Biochemist: The surface this antibody Fv covers spans the N-terminal loop and neighbouring helices of UPF0223 protein LMHCC_1569, from Listeria monocytogenes serotype 4a.

The target is: MEYSYPLNPDWTTEEMTIVVQFLEAIERAYEKGIDTQELKDKYRAFKHVVPAKGEEKRIGIDFEKASGYSAYKVMQLVKNATTSKIKMQP

The starting binder is: VH: QVQLVQSGAEVKKPGASVKVSCKGSGYFSKHLAIHWVRQAPGQRLEWIGEIPLSDGKTKYNQKFKGRVTLTVDISASTAYMELSSLRSEDTAVYYCARSFKNKLFPRRFTIWGQGTLVTVSS VL: DVVMTQSPLSLPVTPGEPASISCRSSQSLQVMKNLNALNWYLQKPGQSPQLLIYGAFIRASGVPDRFSGSGSGTDFTLKISRVEAEDVGVYYCMQSLQTPYTFGQGTKVEIK

Structure prediction before any mutation:
């Protein structure tokens, strides 16, 4: 059974939870939509765990390869959002 | 909204076959896998197998290998489970469930179908 | 096959009180230092299972924070800090380390 993680094995359980819940929020943005403020809050928490832009980009690319969901595109939509809900188009 | 909608209940005689469908609405991409899980009356959940939507390369619980076939029709967004040589012990509710094909994180079944009761009786 | 064992199998509770469910695996489920391939599902009466916890400790989206998971290796616990009437049903742990994926026997939680 092969296993591909964009996760850092040195993260604590709390840090891992924060990162994974941000990635789950990206899934929700594609699948059923997510509250804009909730997504902003999860991203802020994620950035405290992953402050380096290079690592953030690598995690996003690995996640997109595995899921088809782009954290980058979702966060671009959040940046320009005037609505209370983020829903990615197919 | 993403959903998995299964075909209706079936009543079969021993020795027959049954084919249960599981239609996805919304996002039904090559990054996903469909799993089949059954629950006999009063019993625990039992994993039957998985089929990745990307390549259709199934994995089966060895208990069912030789009697179960999993297939997918991508254009119809529908997965199928066929179980042959039915026995009374195969009476159960059969669920389909979704996970990501790649193990981004330890596998989890995030969306489940409503279940299909298959009853095998003489 | 990895054998999953839950206790208790029946758990009558009073609303507002805490509840705790144990799950043991016949093999370590550890995949990283702080990551285990262990999920918790709730099957409410007449419904399909729903995911509560994955990675032993991560709440799925929409799951109230009164649910928490803990444990590592072979011993895991699901806790409900204050049980509510809607929490009744059968709770299952499941290992996702290796196929066939296997479930515990279930713990039936009911209001007494």

Structural biologist: Every structure and outcome here is computed, not measured. Numbering is sequential along each chain; binder residues carry VH or VL, and the rest are the target's.

Biochemist: What does VH N102→D + VL A60→F do?

Structural biologist: The original residues only graze A66 and E24, respectively. The pair ranks slightly better and becomes the parent, the design we edit next. The phenylalanine rests against E24, and VH K103 gains a backbone hydrogen bond with S4. Either could help.

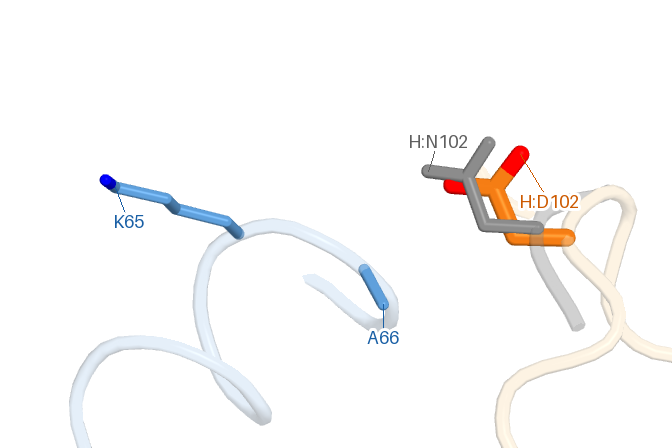
VH N102→D near K65 and A66, with the old side chain gray, the new orange and target residues blue. These views use one predicted model apiece and draw its polar contacts as dashes; the text follows the consensus of the predictions, so the two can differ.

Biochemist: And VH P106→G + VL F60→A?

Structural biologist: The proline has no consistent contact; the phenylalanine touches E24. This ranks far worse, with no reliable placement. Glycine may loosen CDR-H3, though removing the ring could also matter.

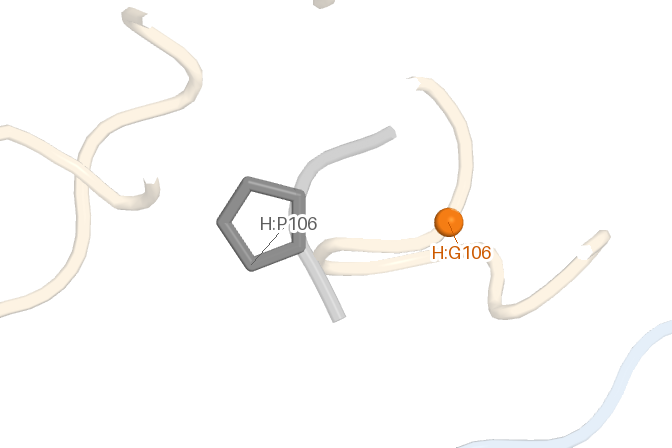
VH P106→G, with the old binder overlaid on the new pose.

Biochemist: What about VL N34→Y?

Structural biologist: This CDR-L1 asparagine hydrogen-bonds to the W11 backbone and touches T13. Tyrosine ranks far worse, leaving the docking uncertain. Its ring is probably too bulky here.

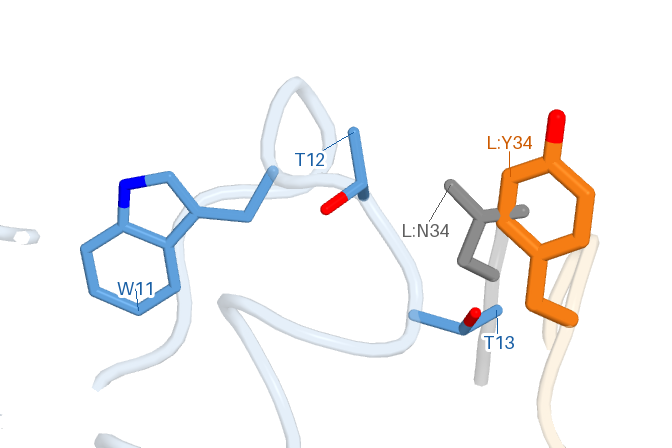
VL N34→Y near W11, T12 and T13.

Biochemist: And VL N34→E + VL Y54→H?

Structural biologist: The asparagine meets W11 and T13; the framework tyrosine touches V20 and hydrogen-bonds to E24. The ranking barely moves, so the parent stays. Glutamate loses the W11 bond but keeps T13, and histidine still bonds to E24, suggesting polar substitutes can serve.

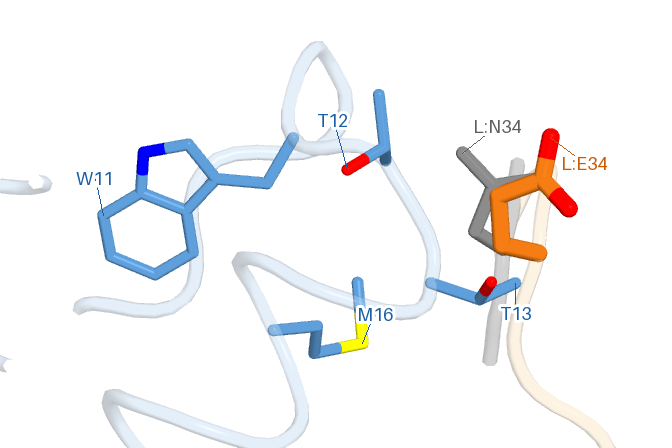
VL N34→E near W11, T13 and M16.

Biochemist: How does VL K33→M + VL A37→V + VL L97→W fare?

Structural biologist: The lysine brushes P9, the alanine Y3, and the leucine M1 and Y3. The step ranks far worse. No dependable complex emerges, perhaps because added bulk crowds the target's N-terminus.

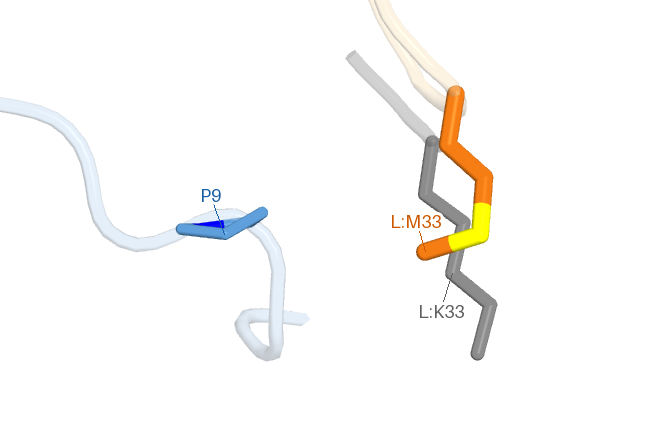
VL K33→M beside P9.

Biochemist: And VH S54→G + VH L104→I + VH F105→Y?

Structural biologist: The serine has no regular partner. In CDR-H3, the leucine touches P6, F63 and A66, and the phenylalanine L7, V20, L23 and F63. This ranks worse. Those contacts persist and tyrosine adds a hydrogen bond to E27, but VH K103 loses its S4 bond. A hydroxyl in such greasy surroundings may cost more than it returns, though no edit is isolated.

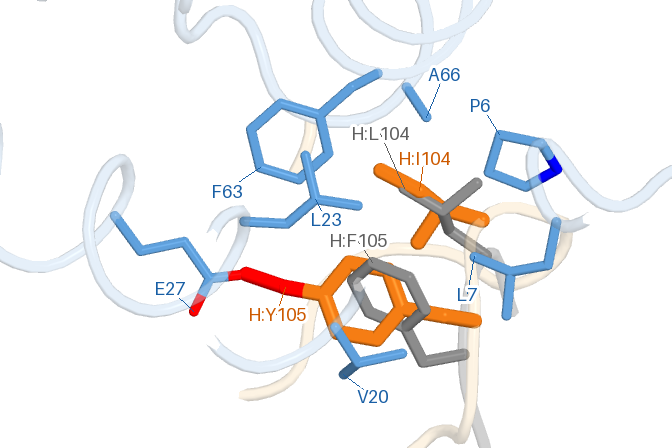
VH L104→I + VH F105→Y among P6, L7, V20, E27 and F63.

Biochemist: What of VH H31→R + VH R107→F?

Structural biologist: The CDR-H1 histidine lies against A66, S67 and G68, while the arginine lacks a stable contact. Together the edits rank far worse, without a trustworthy pose. Possibly a long, charged side chain fits that helix end poorly.

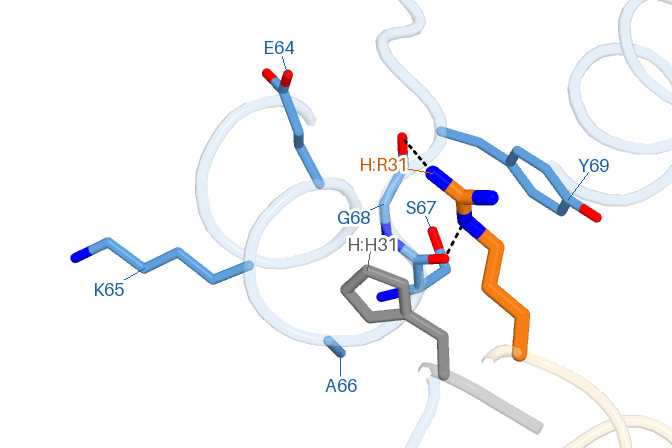
VH H31→R near A66, S67 and G68.

Biochemist: And VH R108→N + VL N34→L + VL A37→F?

Structural biologist: The arginine forms a salt bridge with E27, the asparagine meets W11 and T13, and the alanine skims Y3. The result ranks far worse, and its placement is doubtful. Removing two polar anchors together is a plausible cause.

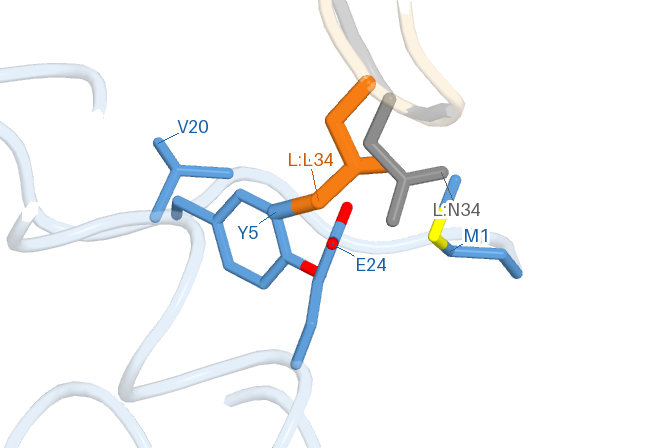
VL N34→L near M1, Y5, V20 and E24, with the old binder overlaid.

Biochemist: What does VL S96→A do?

Structural biologist: This CDR-L3 serine hydrogen-bonds to Y3 through its backbone. Alanine ranks worse. It only grazes E2, and both the Y3 bond and the VH K103 bond to S4 disappear. Since these involve backbone, the loops probably shift in this parent.

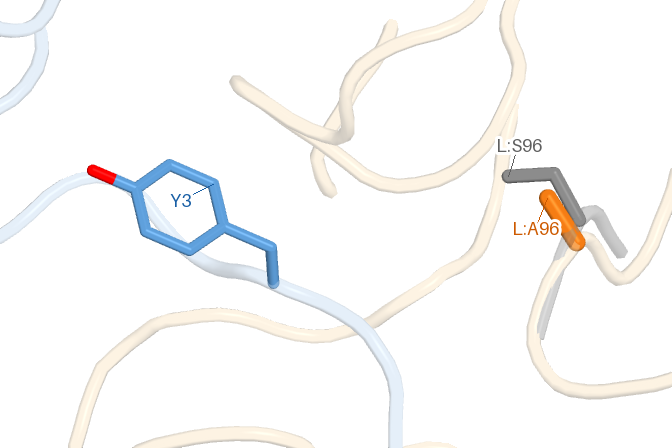
VL S96→A beside Y3.

Biochemist: And VH K103→S + VH L104→T + VL K33→F?

Structural biologist: VH K103 pairs with acidic E2, touches Y3 and bonds to S4. The leucine contacts P6, F63 and A66, and VL K33 brushes P9. This ranks far worse, with no convincing docking. Small polar residues may leave CDR-H3 too little hydrophobic surface.

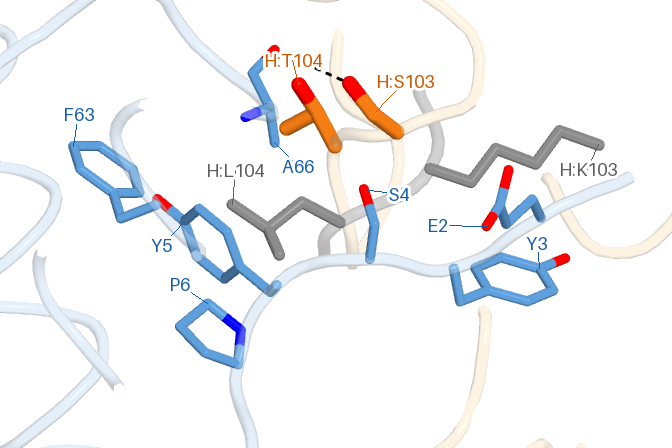
VH K103→S + VH L104→T near E2, Y3, P6 and F63.

Biochemist: How about VH K103→I + VL F60→L + VL L97→Y?

Structural biologist: The lysine engages E2, Y3 and S4, the phenylalanine touches E24, and the leucine skims M1 and Y3. The step ranks better and gives a new parent. Isoleucine settles against Y5 and A66, while the new VL residues make little contact. Hydrophobic packing may outweigh the lost salt bridge, but the three edits come together.

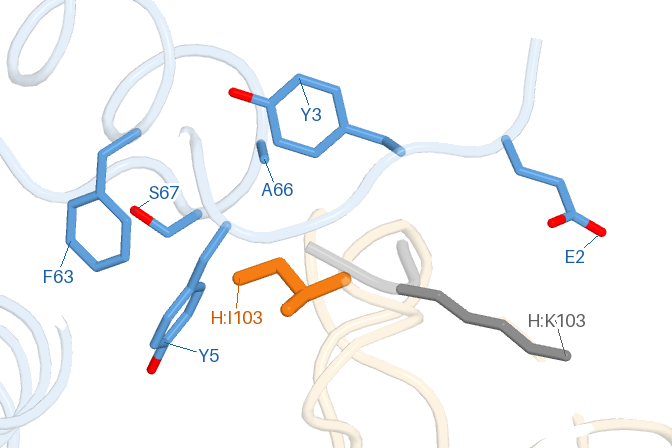
VH K103→I near E2, Y3, Y5 and A66.

Biochemist: And VH K101→A + VL L60→F + VL S96→A?

Structural biologist: The leucine grazes E24; neither the lysine nor, in this parent, the serine holds a contact. This ranks better and is carried forward. Phenylalanine regains its E24 packing, VL A96 brushes Y3, and VH A101 has no firm partner. The serine may now be dispensable because it has no Y3 bond to lose.

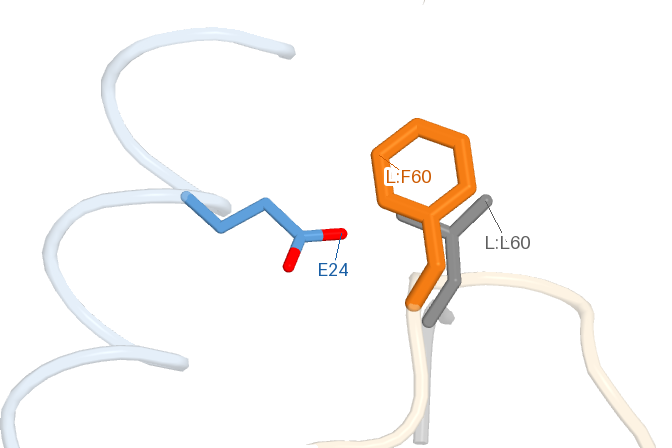
VL L60→F beside E24.

Biochemist: What about VH L104→Y + VH F105→E + VH R108→Y?

Structural biologist: The leucine now touches Y5 and A66, the phenylalanine Y5 and F63, and the arginine pairs with E27. The design ranks far worse and cannot be placed reliably. Putting charge into a hydrophobic patch while removing a salt bridge probably hurts.

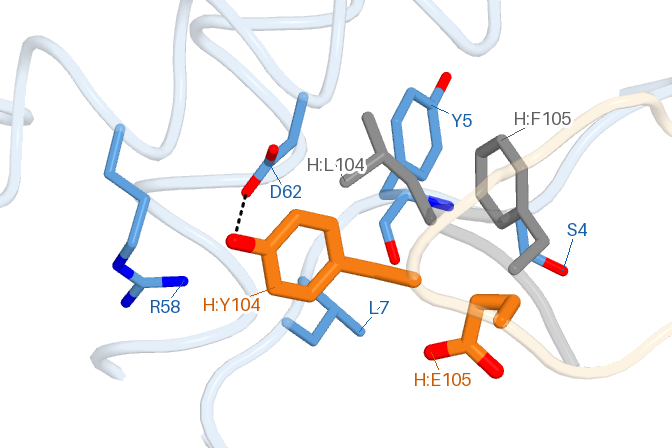
VH L104→Y + VH F105→E near Y5, L7, R58 and D62, with the old binder overlaid.

Biochemist: And VH R98→K + VH R108→Y + VL V31→I?

Structural biologist: The arginines form salt bridges with E31 and E27, respectively, and the valine touches Y3. This ranks far worse. Lysine keeps the E31 bridge and isoleucine adds a backbone hydrogen bond to Y3, but tyrosine scarcely reaches E27. That lost charge pair is the likeliest cause.

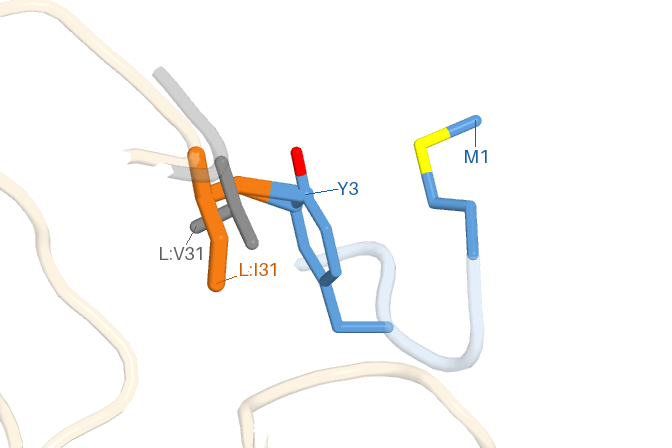
VL V31→I near M1 and Y3.

Biochemist: What does VH I103→K do alone?

Structural biologist: Isoleucine rests on Y3 here. Restoring lysine ranks worse. It keeps Y3 and recovers the S4 backbone bond, while VL S61 loses a hydrogen bond to E24. The position seems to prefer a nonpolar side chain.

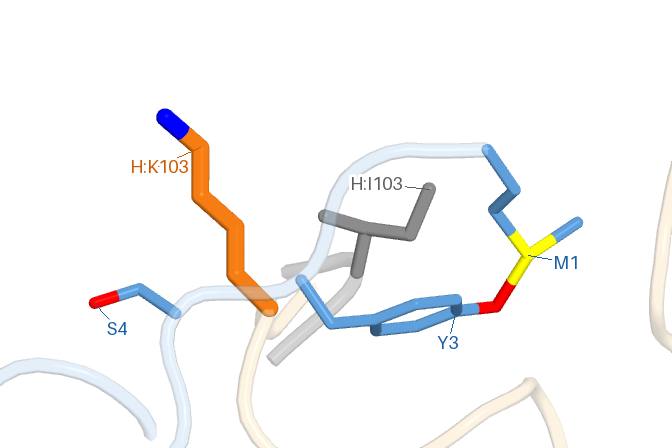
VH I103→K near M1, Y3 and S4.

Biochemist: And VH I103→L?

Structural biologist: Starting from that same Y3 contact, it ranks level with the parent, which stays. Leucine touches Y5, F63 and A66 and bonds to S4 through its backbone. Hydrophobic character may matter more than exact shape.

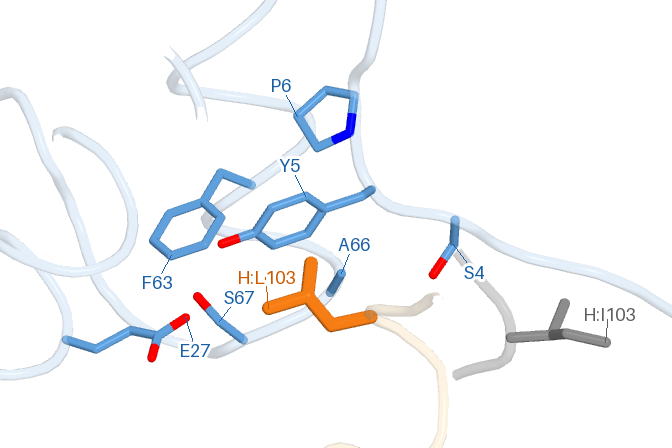
VH I103→L near S4, Y5, F63 and A66, with the old binder overlaid.

Biochemist: How does VH I103→W + VL V31→L + VL S61→N fare?

Structural biologist: Isoleucine and valine both touch Y3; serine hydrogen-bonds to E24 and leans on R28. The ranking is about unchanged, so nothing is kept. Tryptophan reaches P6, L23 and F63 and bonds to E27, leucine meets Y5, and asparagine bonds to R28. These gains may merely offset the lost Y3 packing.

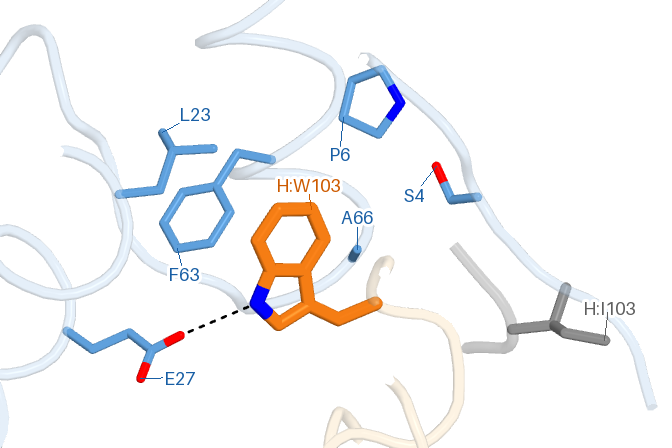
VH I103→W near P6, L23, E27 and F63, with the old binder overlaid.

Biochemist: And VH F100→Y + VL V31→I?

Structural biologist: The phenylalanine lies against E27, S67 and Y69, the valine against Y3. This ranks about the same, and the parent stands. Tyrosine adds an E27 hydrogen bond and isoleucine also reaches Y5. The new bond may only repay the cost of displacing water.

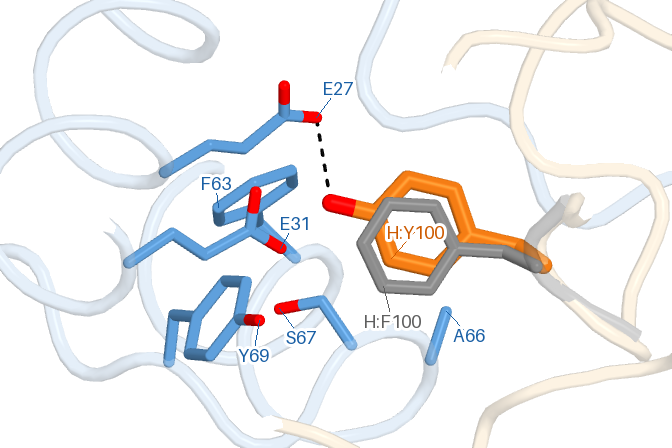
VH F100→Y near E27, S67 and Y69.

Biochemist: What about VH P106→F?

Structural biologist: The proline only skims Y3. Phenylalanine ranks better and is kept. Its ring lies against Y5 and V20, and VL Y54 gains packing on E24. It likely fills hydrophobic space between the target's N-terminal loop and the adjacent helix.

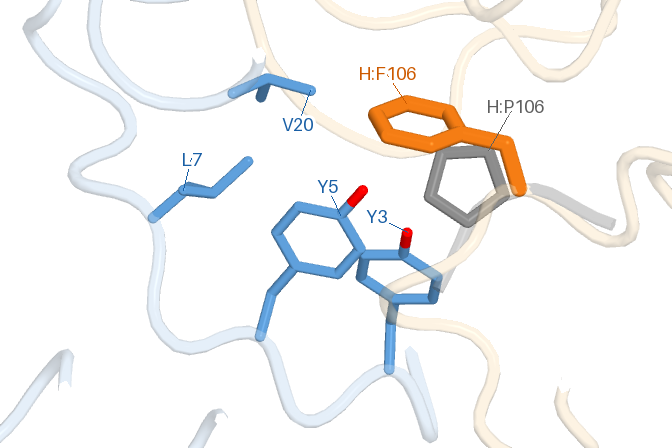
VH P106→F among Y3, Y5, L7 and V20.

Biochemist: Which design is best overall?

Structural biologist: That one, carrying VH K101→A + VH N102→D + VH K103→I + VH P106→F + VL A60→F + VL S96→A + VL L97→Y. It ranks far better than the start, with a confidently predicted interface.

Its sequence is: VH: QVQLVQSGAEVKKPGASVKVSCKGSGYFSKHLAIHWVRQAPGQRLEWIGEIPLSDGKTKYNQKFKGRVTLTVDISASTAYMELSSLRSEDTAVYYCARSFADILFFRRFTIWGQGTLVTVSS VL: DVVMTQSPLSLPVTPGEPASISCRSSQSLQVMKNLNALNWYLQKPGQSPQLLIYGAFIRFSGVPDRFSGSGSGTDFTLKISRVEAEDVGVYYCMQAYQTPYTFGQGTKVEIK

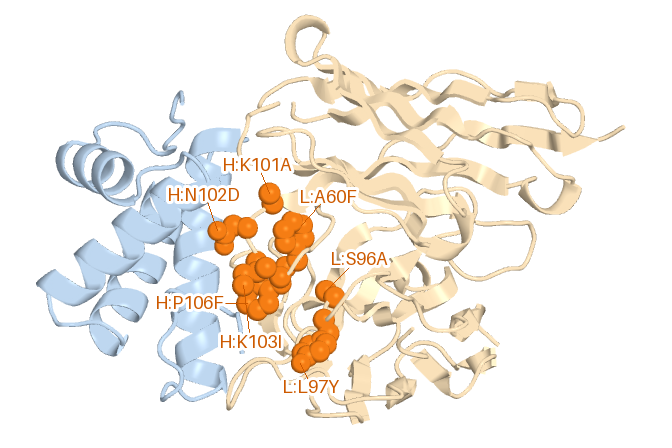
The final complex, with the target pale blue, the binder pale orange and changed side chains as orange spheres.

Biochemist: So what does this target want from a binder?

Structural biologist: The predictions favor a hydrophobic CDR-H3 over Y3, Y5, P6, V20 and F63: a nonpolar residue at VH 103, leucine at VH 104, and phenylalanines at VH 105 and VH 106. Single edits support VH 103 and VH 106; the others are inferred from combined steps.

Around that core, they favor positive charges at VH 108 and VH 98 facing E27 and E31, an aromatic ring at VH 100, and histidine at VH 31. A modest polar side chain suits VL 34 beside T13, while E24 takes hydrogen bonds from VL 54 and VL 61 and probably benefits from phenylalanine at VL 60.

They disfavor glycine, charge or small polar residues in the core, a bulky ring at VL 34, and combinations that give up the E27 salt bridge. An extra hydrogen bond does not by itself promise a better rank.